Side-chain choices in a minibinder against a putative sensory transduction regulatory protein

The target was a putative sensory transduction regulatory protein from Pseudomonadota, or possibly one domain of it. Its binding site combined a methionine-rich helical surface, flanking acidic residues and a proline-containing loop.

Target sequence: MNLLQNRRVLLVEDESLVAMMAEDMLMDLGCEVVVAMHLDQALTYAQTQKFDLAVLDVNLGGPLSYPVADLLLQNGTPFLFATGYGQKGMKDDYKTVPILQKPYLEPQLAALLSQLLAEPSEGEHLSKPHRETVPNKSAQRRPLC

Starting sequence of the 75-residue minibinder: SLELEREVERVAQRYFDQYYQYLIKHGVSEEDADAIAAGVPDYAKKEQKKYGLTLKEFKRLLRELVHAVIIALRQ

Predicted complex (target, then binder):
């Protein structure tokens, strides 16, 4: 029943307290966690490792995590954004990405991550053609399984 | 056990250090941040001893207390 058991999660969070709490919650859920506390580190991990999911804080202490989000969309890795109060005006490119309001606890985190695994990923836009017809498809592929 | 007591203290100290810095960064005064960052781990340690909490249960209690205080401060 736990969809998160043995899933490999990229956690991108610059605040040590939040990272520590989130890592502990993910481990309690049965996940393997890789923590990136800086944008460059997160980009390197997203480019060189495979993840089942990611949790991205939007603001990494100045830099925004949008370049990591773009890589994850390209790779087809499902992810969510974590946001604090006062973080508004998310780019339209990410309007279908779930938002996790900080501060959060295990139930909220687990619910959104499990939902990501149960739904088709929007990050597969560079993947195979749409399932119906290949040369005439105008809409993005949307697998149901 | 002595090993559990050492780990509880290590976790409590780490929470004090990181929670204080978090509170300062998020606009809490130095006086209030010091009181909160000390008070939450101290309360959790008393609960750990009183009820014999495991390390996992202690960490969960800390997370729940930190969350509750942050929510209360935003009110």
């Amino acid at each position: 029943m736990n969809l998160l058991q043995n899933r490999r999660v990229l956690l991108v969070e610059d605040e040590s307290l939040v990272a520590m709490m989130a890592e502990d919650m993910l481990m309690d859920l049965g996940c393997e966690v890789v923590v990136a506390m800086h944008l460059d580190q997160a980009l390197t991990y997203a480019q060189t490792q495979k993840f089942d999911l990611a949790v991205l804080d939007v603001n990494l202490g100045g830099p925004l995590s949008y370049p990591v989000a773009d890589l994850l969309l390209q790779n087809g890795t499902p992810f969510l954004f974590a946001t604090g109060y006062g973080q508004k005006g998310m780019k339209d490119d990410y309007k279908t990405v779930p938002i996790l309001q900080k501060p959060y606890l295990e139930p909220q985190l687990a619910a959104l991550l499990s939902q990501l695994l149960a739904e088709p990923s929007e990050g597969e836009h560079l993947s195979k053609p749409h399932r119906e017809t290949v040369p005439n498809k105008s809409a993005q592929r949307r697998p149901l399984c | 056990s002595l090993e559990l007591e050492r780990e509880v203290e290590r976790v409590a100290q780490r929470y004090f250090d990181q929670y204080y810095q978090y509170l300062i960064k998020h606009g809490v005064s130095e006086e209030d941040a010091d009181a909160i960052a000390a008070g939450v781990p101290d309360y959790a340690k008393k609960e750990q001893k009183k009820y014999g909490l495991t390390l996992k249960e202690f960490k969960r209690l800390l997370r729940e207390l930190v969350h509750a205080v942050i929510i209360a401060l935003r009110q």

The binder faced this site with helices 1 and 3. Each candidate carried one mutation made on the running best, initially the starting design. All structures and binding effects described here were computed, and none was measured in a laboratory.

The first candidate changed H to R at position 67, in helix 3. The histidine lay against target P103, Y104 and L105 and hydrogen-bonded to the P103 backbone. With arginine, the modelled complex seemed about as tightly bound, and the mutation was not kept. Arginine retained everything except the Y104 contact, which suggested that this contact was dispensable.

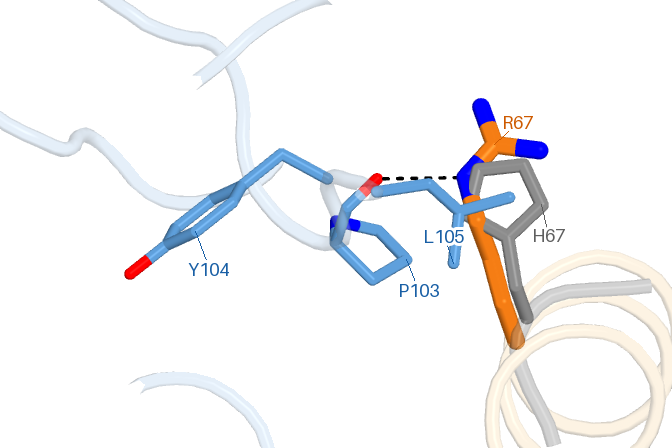
H to R at position 67, with the old side chain in gray, the new one in orange and target P103, Y104 and L105 in blue. These views use one predicted model apiece and draw its polar contacts as dashes; the discussion ignores those that don't recur across predictions.

The next mutation, K to G at position 56 in helix 3, removed a lysine that rested on target D28. Swapped into the running best, it impaired predicted binding. Glycine made no lasting contact, and the cost may have come from losing a positive charge near an acid or from making the helix more flexible.

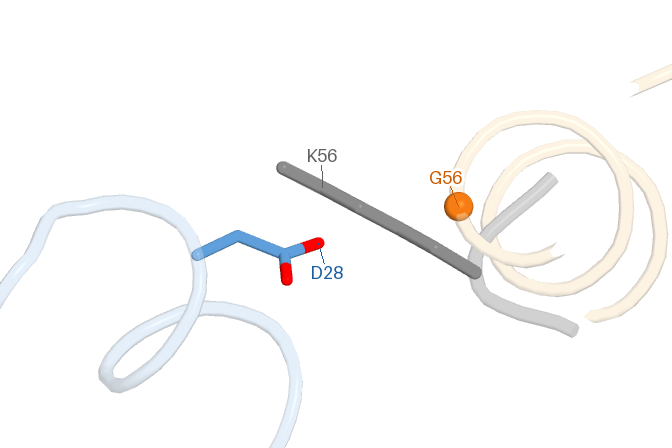
K to G at position 56, beside target D28.

In helix 1, R to L at position 14 replaced an arginine that leaned on target M20. According to the prediction, this variant bound far worse than the running best. Leucine still touched M20, and binder Y15 gained a hydrogen bond to target D24, but binder I70 left target P103. Nonpolar contact alone was apparently insufficient, perhaps because the acidic site favored arginine's charge.

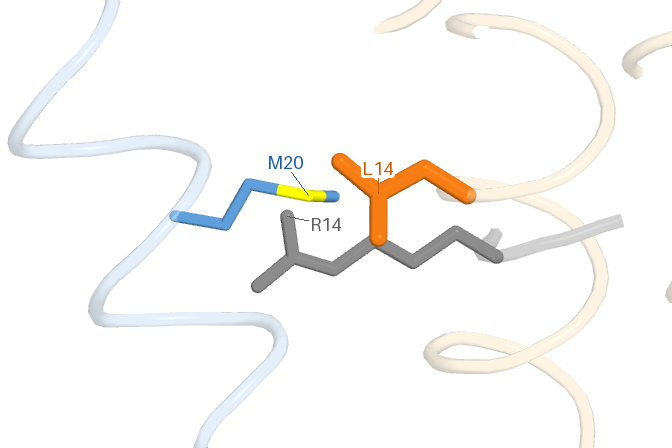
R to L at position 14, beside target M20.

Binder R63, in helix 3, lay across target M21 and M25 and formed salt bridges with D28 and E106. The predicted consequence of R to V at position 63 was greatly weakened binding. The variant could not be placed reliably on the target. Valine, short and uncharged, presumably could not serve both the methionines and the acids.

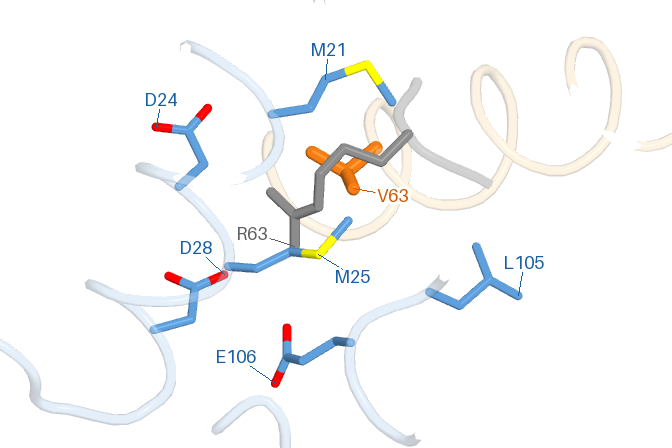
R to V at position 63, with target M21, M25, D28 and E106.

One turn away, R to G at position 60 removed another arginine paired with target D28 and E106. With glycine in place, the target was predicted to be engaged worse than by the running best. Glycine held no stable contact, and a new hydrogen bond from binder Q18 to target S16 did not compensate. The lost salt bridges were a likely cause, possibly along with a less stable helix.

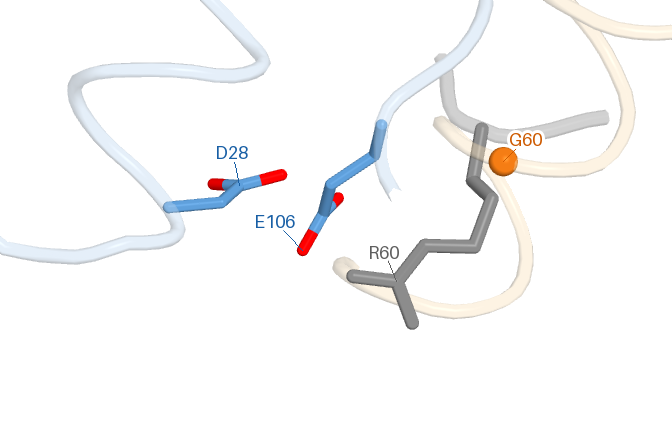
R to G at position 60, with target D28 and E106.

Another candidate changed R to H at position 63, again replacing the arginine that spanned target M21, M25, D28 and E106. With histidine, the modelled complex seemed far more loosely bound. The ring touched target M21, D24 and M25, and binder Y15 gained a hydrogen bond to D24, but the salt bridges were gone. Since the methionine contacts survived, arginine's charge and reach appeared to be the missing properties.

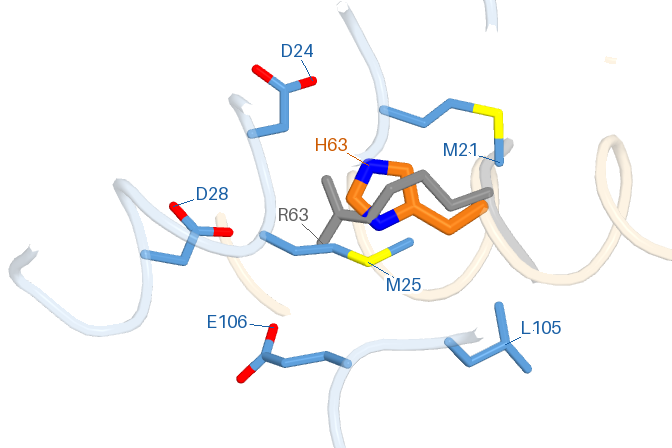
R to H at position 63, with target M21, D24, M25, D28 and E106.

In helix 1, Y to L at position 15 replaced a tyrosine seated on target L17, M20 and M21. Introduced into the running best, the mutation severely impaired predicted binding. No dependable bound arrangement emerged, so the new contacts were unknown. A broad aromatic ring probably covered this nonpolar patch in a way that leucine could not.

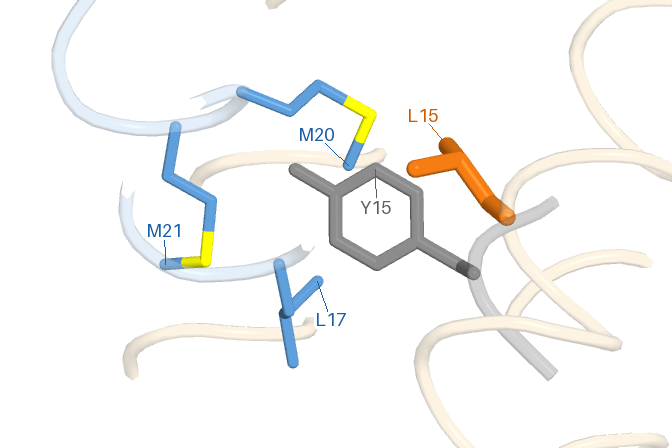
Y to L at position 15, with target L17, M20 and M21.

The mutation K to L at position 59, in helix 3, replaced a lysine that only grazed target D24. The variant was predicted to bind far worse than the running best, and its placement on the target was uncertain. So faint an original contact did not explain the size of the loss, although attraction to the nearby acids may have mattered.

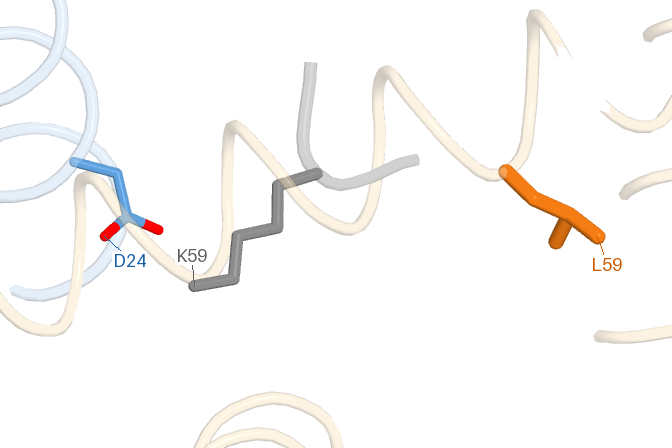
K to L at position 59, with the variant laid onto the earlier design's pose near target D24.

Binder Q18, in helix 1, touched target S16, L17 and M20. The computed consequence of Q to P at position 18 was strengthened binding, and this candidate became the running best. Proline touched the same residues, while binder K59 and R63 gained salt bridges to target D24. Proline often disturbs a helix, but here its compact ring may have suited the largely nonpolar patch or subtly adjusted how the binder sat.

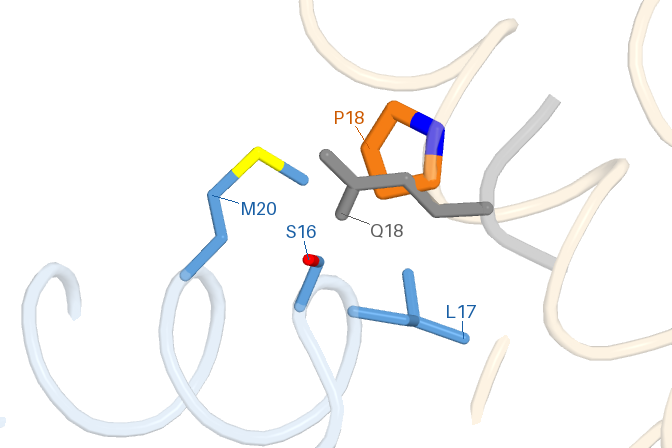
Q to P at position 18, with target S16, L17 and M20.

On the design now carrying P18, V to L at position 66 enlarged a helix 3 residue that contacted target L17 and M21. With leucine in place, predicted engagement of the target was far worse than by the running best. Leucine kept only M21. Binder K59 and R63 lost their salt bridges to target D24, although binder Y15 gained a hydrogen bond to it. The longer side chain probably crowded a closely fitted spot.

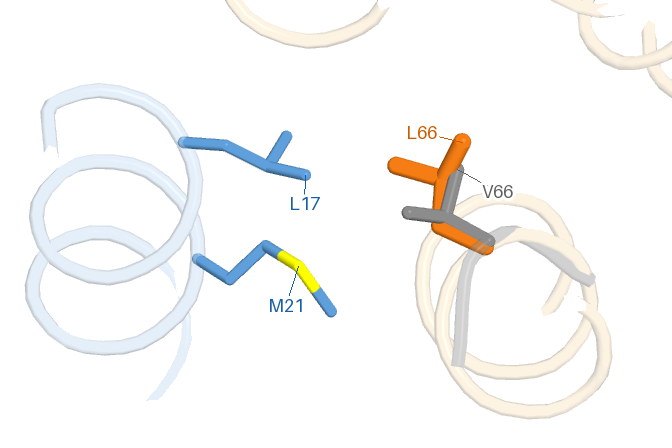
V to L at position 66, with target L17 and M21.

Also in helix 3, E to F at position 64 replaced a glutamate that scarcely reached target L105. With phenylalanine, the modelled complex seemed more loosely bound. The ring likewise only brushed L105. Binder Y22 gained contact with target V18 and binder K25 paired with target D14, but binder K59 and R63 lost their bridges to target D24. Any harm therefore seemed to be indirect.

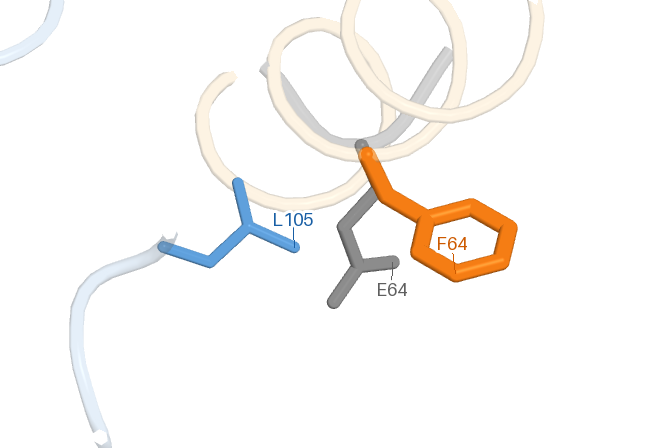
E to F at position 64, near target L105.

The next candidate changed K to R at position 59, where the lysine now rested on target D24 and formed salt bridges with D24 and D28. Swapped into the running best, arginine left predicted binding essentially unaltered and was not kept. It paired with the same acids. Together with the leucine result, this suggested that positive charge was what mattered here.

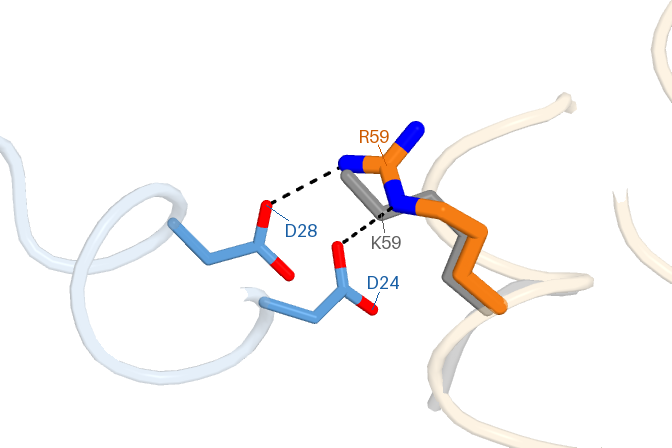
K to R at position 59, with target D24 and D28.

In helix 1, K to R at position 25 replaced a lysine salt-bridged to target E15. According to the prediction, this variant bound much like the running best, so lysine stayed. Arginine lay against E15 and bridged both target D14 and E15, and binder Y22 gained contact with target V18. The additions brought no evident benefit, perhaps because water competes well for charges on a loop.

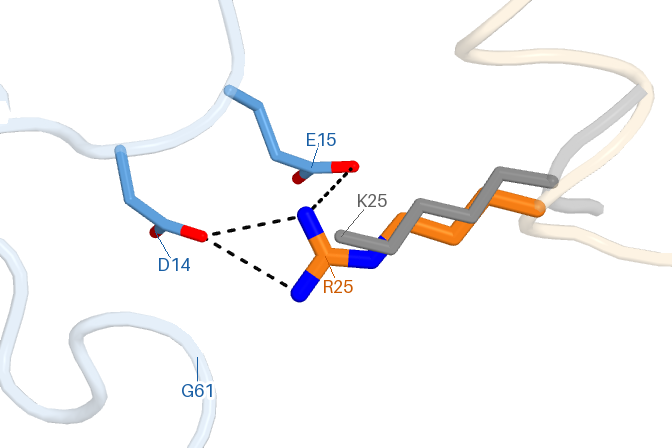
K to R at position 25, with target D14 and E15.

The mutation H to V at position 67 replaced the histidine that touched target P103, Y104 and L105 and hydrogen-bonded to the P103 backbone. Its predicted consequence was strengthened binding, and the candidate carrying P18 and V67 became the running best. Valine contacted P103 and L105 without the hydrogen bond. Binder K25 gained a bridge to target D14, while binder I70 left P103. A small nonpolar group probably suited the proline and leucine better than histidine or arginine had.

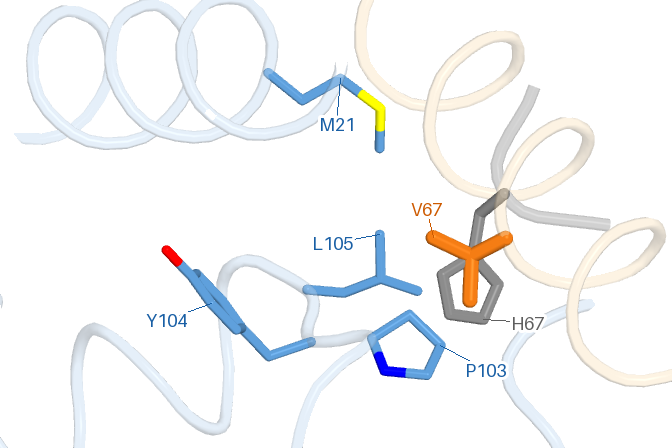
H to V at position 67, with target M21, P103, Y104 and L105.

From that design, V to A at position 67 trimmed the side chain lying on target P103 and L105. With alanine in place, the target was predicted to be engaged about as well as by the running best, and valine was retained. Alanine kept both contacts. Binder I70 returned to P103 and binder K59 settled against target D24, while binder K56 left target D28. The result again fitted a preference for a small nonpolar residue.

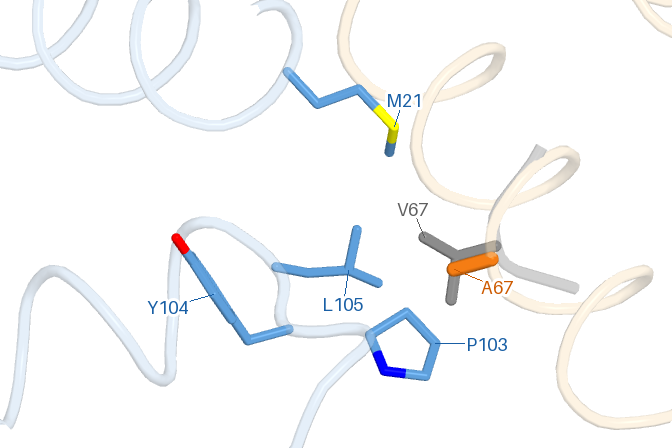
V to A at position 67, with target M21, P103, Y104 and L105.

The mutation E to Y at position 64 replaced the glutamate that only skimmed target L105. With tyrosine, the modelled complex seemed about as tightly bound, so glutamate stayed. Tyrosine hardly reached L105 either, and binder K25 added packing against target E15. Neither aromatic residue had found a real partner here. Their own contacts did not explain their different outcomes, and they had been tested on different backgrounds.

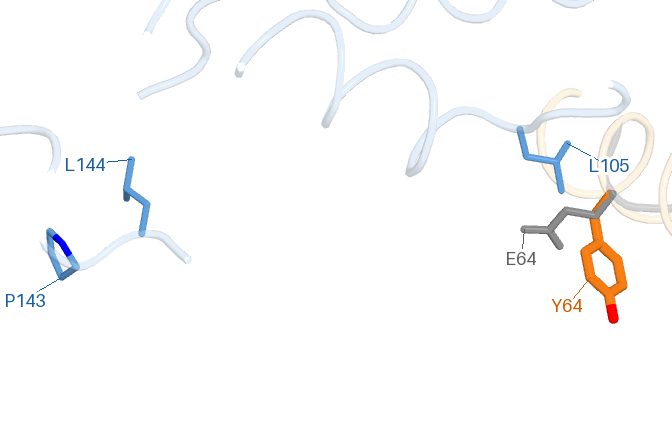
E to Y at position 64, with target L105, P143 and L144.

The best design overall combined Q to P at position 18 with H to V at position 67. It was predicted to bind far better than the starting design, and its interface was modelled with confidence.

Final sequence: SLELEREVERVAQRYFDPYYQYLIKHGVSEEDADAIAAGVPDYAKKEQKKYGLTLKEFKRLLRELVVAVIIALRQ

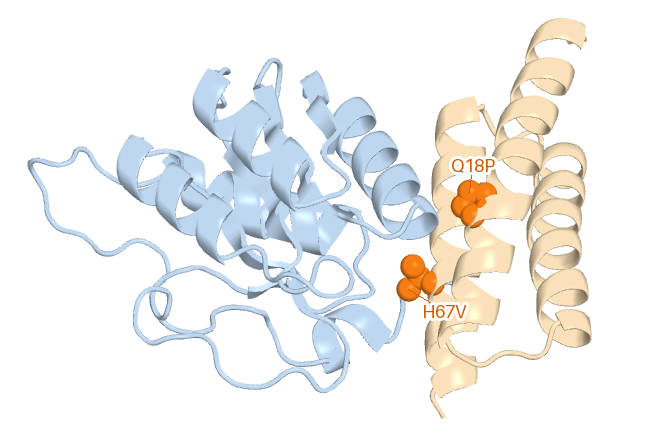
The whole final complex, with the target in pale blue, the binder in pale orange and the changed side chains, P18 and V67, as orange spheres.

Taken together, the predictions favored a closely fitted nonpolar center bordered by positive charge. Against target L17, M20 and M21, they favored aromatic Y15 and compact P18 and V66 on the binder. Against target P103 and L105, they preferred a small nonpolar residue, valine or alanine, at binder position 67. Around target D24, D28 and E106, they favored binder R14, K56, R60, lysine or arginine at 59, and R63, which reached both methionines and acids. Either lysine or arginine served at binder position 25, facing target D14 and E15. The predictions argued against leucine at 14, 15, 59 or 66, glycine at 56 or 60, and shorter, largely uncharged residues at 63, and they offered no reward for an aromatic ring at 64.